The nanobody in this study covers a patch made mostly of β-strands on a nuclear transport factor 2 family protein from Bradyrhizobium. The surface mixes exposed hydrophobic side chains with polar and charged ones, and an acidic loop runs along its edge. All structures and binding effects here come from computation, not experiment.

Target sequence: MNDLERLLIEQRCTRLFYDYANFGDFDDPVKAVRLFTDDASLILKNRGKTFSGRKEFEALFQNQKEGQLSRKMLQRHVLSQIMIDVKDSDHATGQARVTLYRAEWDLAQGPCPYVYPVIFQWNDEFVRTSEGWKIFTHTVSQFAFQAPEARFSSPSGR

Starting nanobody: QVQLVESGGGSVQAGGSLRLSCAASGQTSDIYAMGWFRQAPGKEREGVAALSTYTERTYYADSVKGRFTVSLDNAKNTVYLQMNSLKPEDTALYYCAAPKKFIRDGLDPKKYDYWGQGTQVTVSA

The two are predicted to dock like this:
């Protein structure tokens, strides 16, 4: 594999991280389903939860979309320290550091007041398909910081 | 070259537990997954459990889900198979394996290149 081919694969896998974040933040979260292979897994390591396959992904992202519409769930992912390791012409791994701002806030009222972000990491496996590069495994882990309100909320939401 | 050495096999009564270990040595930096396979007399080798060494994504045969757990100690290049609630049908020679390439089907033996010599598990009724 020459350096140009490697660089192009790195860029396409990096784009998958950006597309995932941007669909959820600025577009239709349900579009993120097409970034995944049919046999992909989404793994929330801090919660011991795994979502597998297209049907579970559709339900997950549809629920996120409904929350944005009905509860005005605002979120913004800021990605950094993106590193892609190209294994061969059909496989790569990658990581991204994620700073996530999330609040119930209607932007029609103006910018959201400051909130503390959550900081965690994505570790992904990517594969080349007939439709281009896609996510085969998406993992969310390594929570180093979290929003204080998530820790101080009572079960009743008070 | 990668060398794989299984250990922890033995005999146990139904309902019992065993823990298998597989130590990898040699050129282990390029191992993307490790898997457990088994072969009973007169049967084809079948996938039991596997994991990705990068994400720790796991794969389980339907017949062992909920009973077996695969895990990894990256510092020791060792994969474990915890086998609980063992049944006579679990009696087999258990192999550890690793592929040369990234694989999507963690339980397909045809995708694996390096193999251990196996460790016997016998489960009596």
């Amino acid at each position: 594999m020459n350096d140009l081919e490697r660089l192009l694969i790195e860029q396409r896998c990096t784009r998958l991280f950006y597309d995932y974040a941007n669909f959820g933040d600025f577009d239709d979260p349900v579009k993120a389903v097409r970034l995944f292979t049919d046999d992909a897994s989404l793994i929330l390591k801090n919660r011991g939860k795994t979502f597998s396959g297209r049907k579970e992904f559709e339900a997950l992202f549809q629920n996120q979309k409904e929350g944005q519409l009905s509860r005005k769930m605002l979120q913004r992912h800021v990605l950094s320290q993106i590193m892609i390791d190209v294994k061969d012409s059909d496989h790569a791994t990658g990581q991204a550091r994620v700073t996530l701002y999330r609040a119930e806030w209607d932007l029609a009222q103006g910018p959201c007041p400051y909130v503390y972000p959550v900081i965690f990491q994505w570790n992904d496996e990517f594969v080349r398909t007939s439709e281009g590069w896609k996510i085969f495994t998406h993992t969310v882990s390594q929570f180093a910081f979290q929003a204080p309100e998530a820790r101080f909320s009572s079960p009743s939401g008070r | 070259q990668v060398q794989l050495v299984e250990s922890g096999g033995g005999s146990v009564q139904a309902g019992g537990s065993l823990r298998l270990s597989c130590a990898a040595s040699g050129q282990t930096s390029d191992i993307y997954a490790m898997g457990w396979f088994r072969q009973a007399p007169g049967k084809e080798r079948e996938g039991v459990a596997a994991l990705s060494t990068y994400t720790e994504r796991t794969y389980y045969a339907d017949s062992v889900k909920g009973r077996f757990t695969v895990s990894l100690d990256n510092a020791k290049n060792t994969v474990y198979l915890q086998m609980n609630s063992l049944k006579p049908e679990d009696t087999a020679l258990y192999y550890c394996a690793a592929p040369k390439k990234f694989i999507r089907d963690g339980l397909d033996p045809k995708k694996y290149d390096y193999w251990g010599q196996g460790t016997q598990v016998t489960v009596s009724a």

Numbering is sequential along each chain, with no antibody scheme applied. The binder meets the target through Y32 in CDR1, through S52, Y54, T55 and R57 in CDR2, and through F102 and R104 in CDR3. Every substitution is made in the binder, on the best design so far.

## Design 1: Y54N

Q: What's the likely effect of Y54N?

A: Likely a large loss in binding. Y54 rests against the target's T93 and N123, and hydrogen-bonds to N123 and the G94 backbone. With asparagine, the complex cannot be modelled reliably. The amide can form hydrogen bonds, but probably lacks the ring's reach and surface.

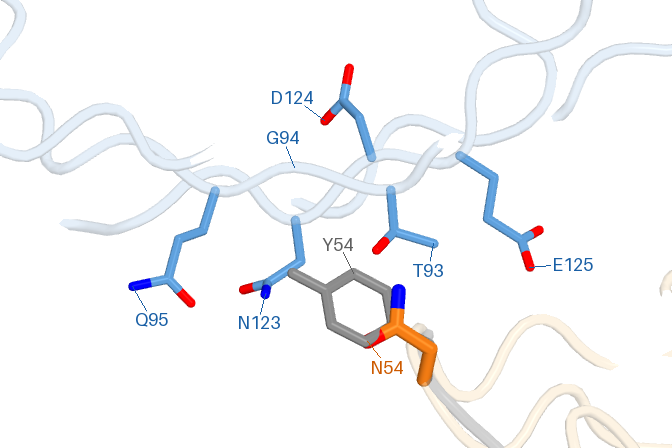
Y54N beside target T93, G94 and N123, with the old side chain gray, the new one orange and target residues blue. Each close-up shows one of several predicted models, with close polar atoms joined by dashes; the text goes by what most predictions agree on, which may be fewer bonds.

## Design 2: S52Y+Y59R+K101S

Q: Does S52Y+Y59R+K101S retain less affinity than the best design so far?

A: No, it is predicted to hold more. Position 52 trades a hydrogen bond to target E125 for aromatic contact with target F136. Positions 59 and 101, which only grazed the target, now make no lasting contact. Binder Y32 also gains contact with target H91, and Y54 with target D124 and E125. The new ring is a plausible cause, though the substitutions are not separated. All three carry forward.

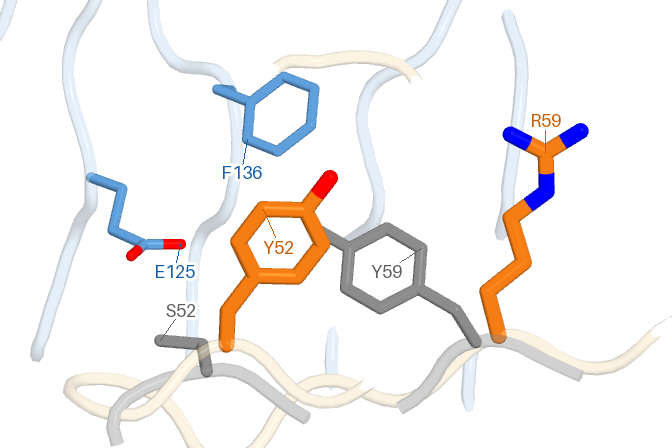
S52Y and Y59R with target E125 and F136.

## Design 3: Y52W+Y54R+R57K

Q: How does Y52W+Y54R+R57K affect predicted binding?

A: Negatively, and strongly so. No dependable binding mode emerges. R57 had hydrogen-bonded to target S41 and T137 and the backbones of D39 and F136, a network that lysine's single amine would struggle to keep. The Y54 ring also goes and position 52 grows, so the blame cannot be assigned.

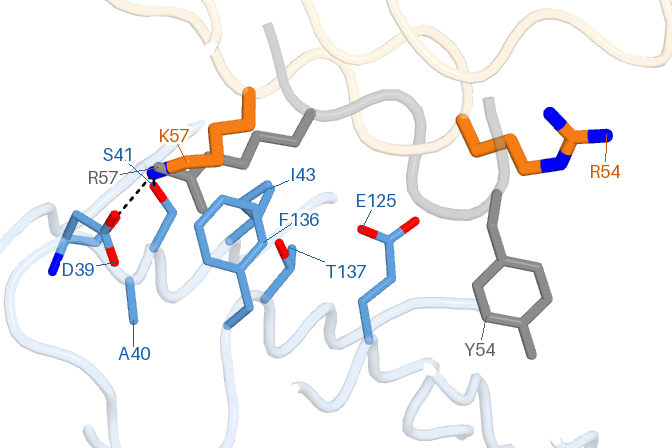
R57K and Y54R with target D39, S41, E125, F136 and T137.

## Design 4: Y54V+T55V+R104T

Q: What is Y54V+T55V+R104T likely to do?

A: Likely weaken binding greatly, leaving the nanobody's placement uncertain. Besides losing the Y54 ring, it removes the T55 hydroxyl beside target E125 and shortens R104, which formed salt bridges with target D38 and D39. Any of these could matter.

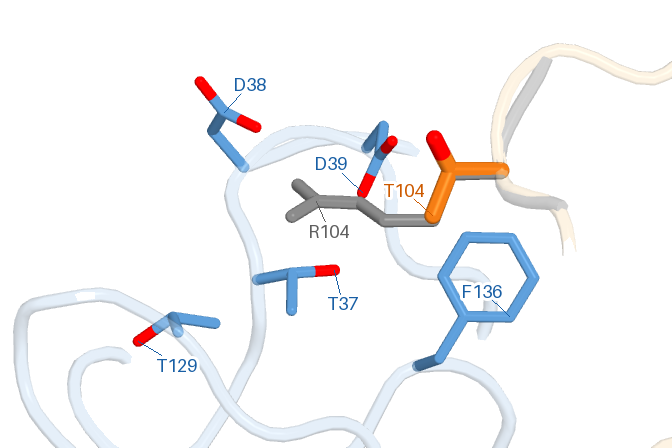
R104T, overlaid on the earlier design's pose, with target T37, D38, D39 and F136.

## Design 5: Y52S+S101R+D105G

Q: Does Y52S+S101R+D105G give up affinity?

A: Yes, it is predicted to retain far less, with no trustworthy complex. Position 52 loses the ring that met target F136, but the starting design managed with serine. Neither S101 nor D105 touched the target consistently, so contacts do not explain a loss this large. A change in CDR3 shape is possible.

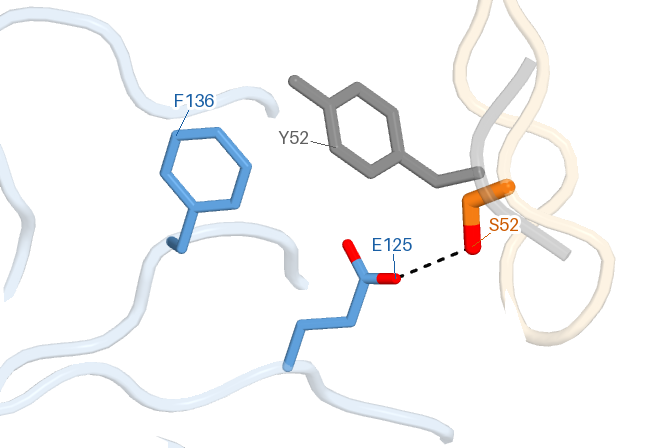
Y52S with target E125 and F136.

## Design 6: F102W

Q: What's the predicted effect of F102W on binding?

A: Negative. F102 nestles among target H91, E125, V127 and F136. Tryptophan adds hydrogen bonds to H91 and E125 but no longer packs against E125, and the contacts Y32 and Y54 gained in design 2 disappear. The larger ring may nudge its neighbours off the surface.

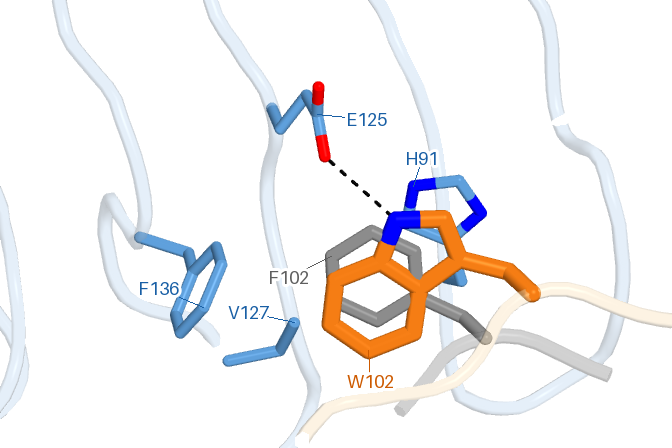
F102W among target H91, E125, V127 and F136.

## Design 7: Y52W+R57S+R104K

Q: What should we expect from Y52W+R57S+R104K?

A: Likely a steep drop in binding, and the model finds no convincing fit. As the ring by target F136 grows, both interface arginines go. Serine is probably too short for R57's hydrogen bonds, while lysine keeps R104's charge without its forked tip.

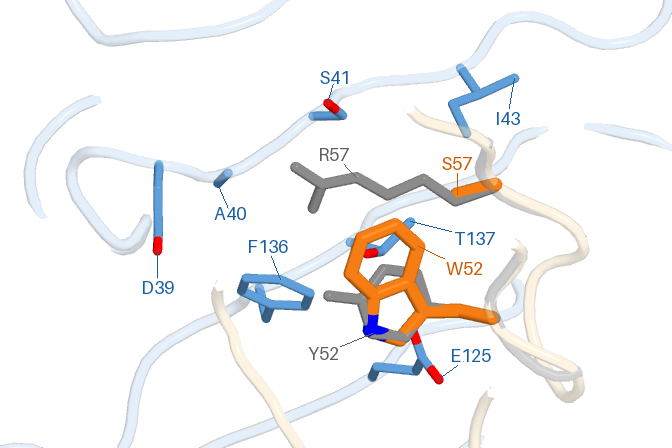
R57S and Y52W, overlaid on the earlier design's pose, with target D39, S41, F136 and T137.

## Design 8: Y52Q+F102Y+R104A

Q: Does Y52Q+F102Y+R104A retain less affinity than the best design so far?

A: Yes, much less is predicted, and its docking is unresolved. All three original side chains touched target F136. Glutamine and alanine offer it less cover, alanine cannot form salt bridges, and tyrosine brings a hydroxyl into a partly hydrophobic site. Their separate costs are unknown.

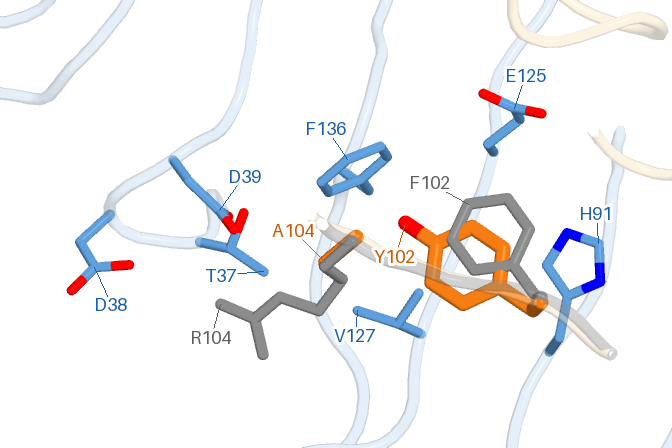
F102Y and R104A, overlaid on the earlier design's pose, with target D38, D39, H91, V127 and F136.

## Design 9: Y52W

Q: What does Y52W do to predicted binding?

A: Improves it. Like tyrosine, tryptophan lies against target F136, and binder R104 loses its salt bridge to target D38. No new contact explains the gain, though a broader ring may cover F136 better. Y52W carries forward, and the losses in designs 3 and 7 now point toward their other substitutions.

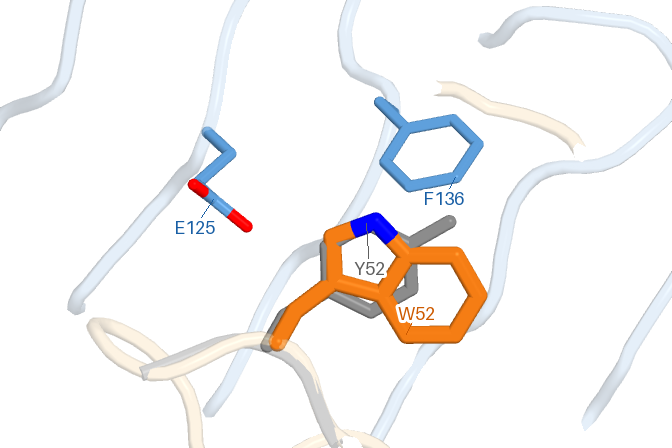
Y52W with target E125 and F136.

## Design 10: Y32W+Y54D+T55I

Q: What's the likely effect of Y32W+Y54D+T55I?

A: Likely a major loss in binding, with no settled arrangement. Aspartate replaces the Y54 ring with negative charge near target D124 and E125. Bulkier residues also replace Y32, against target K87 and H91, and T55, against target E125, T137 and T139. Repulsion and crowding are both plausible.

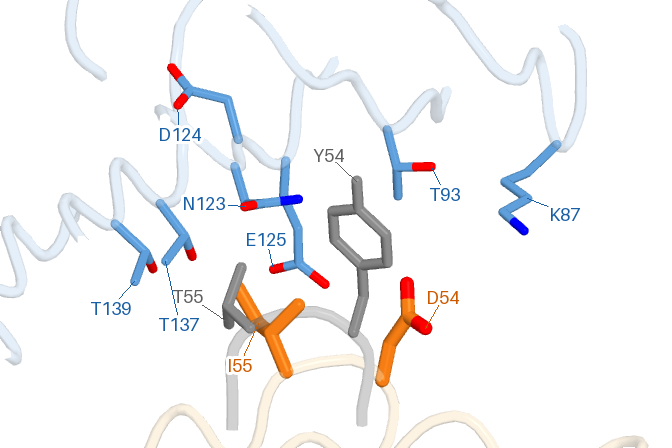
Y54D and T55I with target T93, D124, E125, T137 and T139.

## Design 11: Y32W+W52F+Y54L

Q: Is Y32W+W52F+Y54L left with less affinity?

A: Yes, far less by prediction, and the complex is poorly defined. Positions 32 and 52 stay aromatic but change size. Leucine is hydrophobic yet cannot supply Y54's hydrogen bonds to target G94 and N123, which makes it a reasonable but unproven suspect.

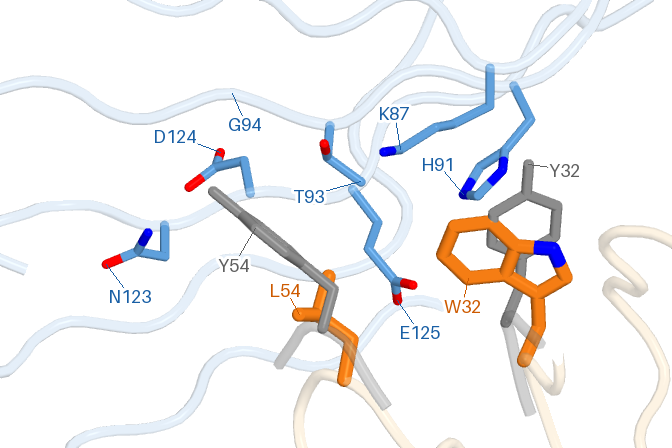
Y54L and Y32W with target K87, H91, T93, G94 and N123.

## Design 12: Y32I+W52Y+F102Y

Q: What's the computed effect of Y32I+W52Y+F102Y on binding?

A: Sharply negative, with no credible bound structure. Tyrosine at 52 was accommodated earlier, so suspicion falls on removing the Y32 ring from target K87 and H91, adding a hydroxyl at 102 near target V127, or both.

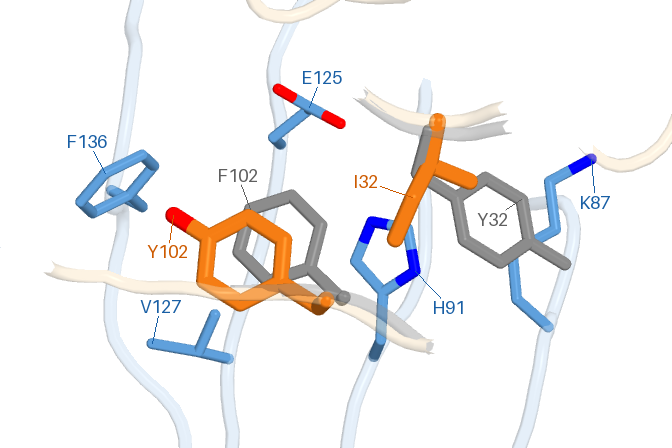
F102Y and Y32I, overlaid on the earlier design's pose, with target K87, H91, V127 and F136.

## Design 13: R57Q

Q: What is R57Q likely to do?

A: Likely reduce binding. Glutamine keeps the hydrogen bonds to target S41 and T137 and the contact with I43, but loses the bonds to the D39 and F136 backbones and the packing against S41 and F136. Binder R59 steps in to bond with S41 and the D39 backbone, apparently without making up the difference.

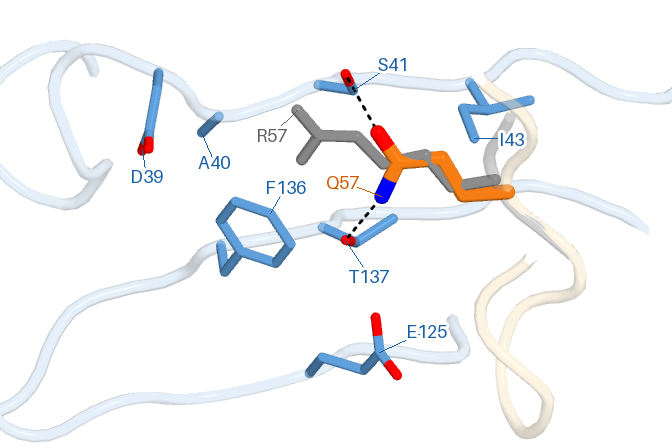
R57Q with target D39, S41, I43, F136 and T137.

## Design 14: W52N+T55I+R104K

Q: Does W52N+T55I+R104K retain less affinity than the best design so far?

A: Yes, it is expected to retain much less, and it cannot be placed with confidence. Asparagine takes the ring away from target F136, isoleucine may crowd target T137 and T139, and lysine may reach target D39 less well. No single cause is isolated.

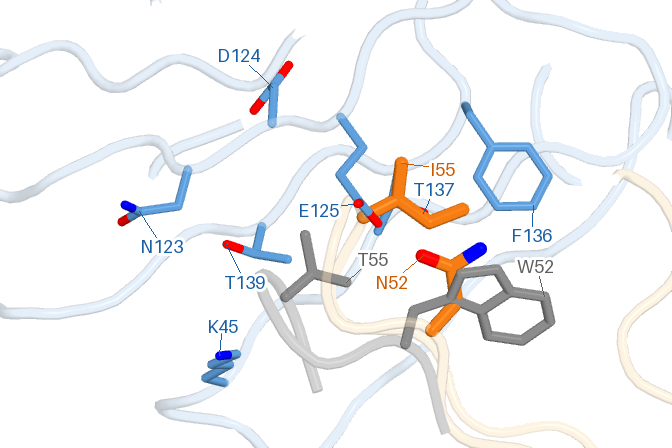
T55I and W52N, overlaid on the earlier design's pose, with target K45, F136, T137 and T139.

## Design 15: Y54E

Q: What's the predicted effect of Y54E on binding?

A: Negative, by a wide margin. Glutamate forms a salt bridge with target K87 and a hydrogen bond with T93, but sits near the like charge of D85 and abandons G94, N123, D124 and E125. Binder W52 and T55 gain interactions with E125, while T55 leaves T139. As with asparagine, new polar chemistry seems a poor trade for tyrosine's fit.

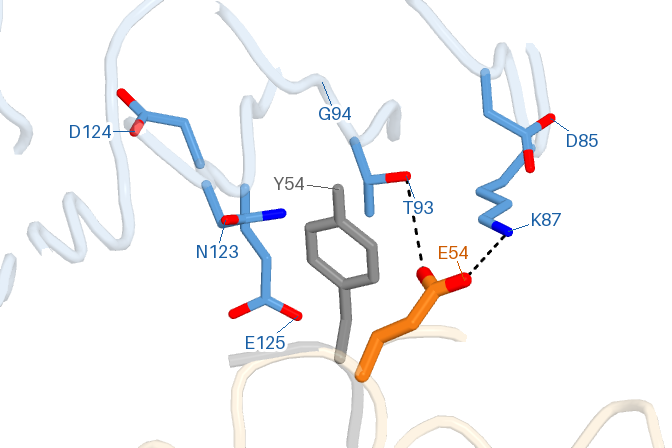
Y54E with target D85, K87, T93, G94 and N123.

## Design 16: Y32V+W52N+R57K

Q: What's the likely effect of Y32V+W52N+R57K?

A: Likely a heavy loss in binding, without a reliable model of the complex. Two rings vanish, one from target K87 and H91 and one from target F136, and lysine offers fewer hydrogen bonds than R57. The effects may well compound.

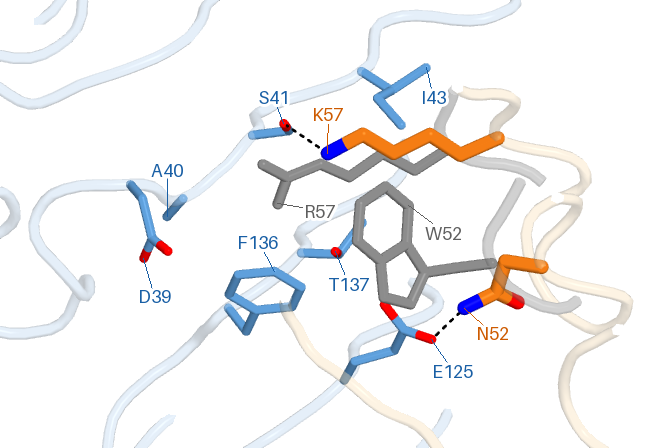
R57K and W52N with target D39, S41, F136 and T137.

## What this target wants

The best design overall is design 9, which carries S52W+Y59R+K101S relative to the start. It is predicted to bind better, through a confidently modelled interface.

Final nanobody: QVQLVESGGGSVQAGGSLRLSCAASGQTSDIYAMGWFRQAPGKEREGVAALWTYTERTRYADSVKGRFTVSLDNAKNTVYLQMNSLKPEDTALYYCAAPKSFIRDGLDPKKYDYWGQGTQVTVSA

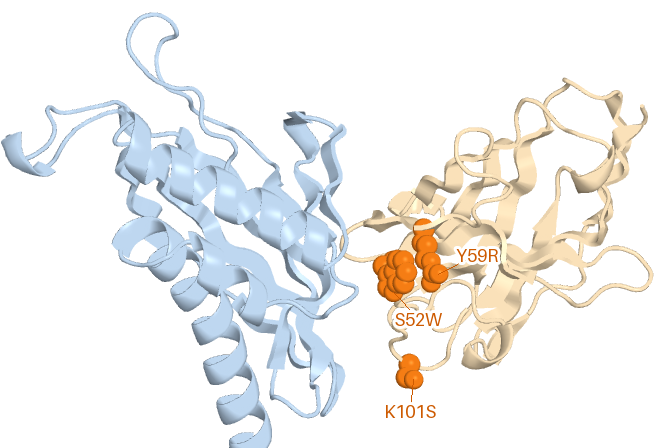
The final complex, with the target pale blue, the binder pale orange and side chains that differ from the start as orange spheres.

The predictions favor surrounding target F136 with binder W52, R57, F102 and R104. Position 52 does best with a large aromatic ring, whereas 102 prefers phenylalanine to tryptophan. Position 54 favors tyrosine, which both lies along the strands and hydrogen-bonds to target G94 and N123. Position 57 favors arginine, long enough to bond to the target backbone at D39 and F136.

Y32 against target K87 and H91, T55 with its backbone bond to target K45, and R104 paired with target D39 also look worth keeping, although they were only changed alongside other residues.

The predictions argue against removing the ring at 54, shortening 57, enlarging 102 or replacing several contact residues at once. On this surface, an added hydrogen bond or salt bridge does not appear to repay the loss of a close fit.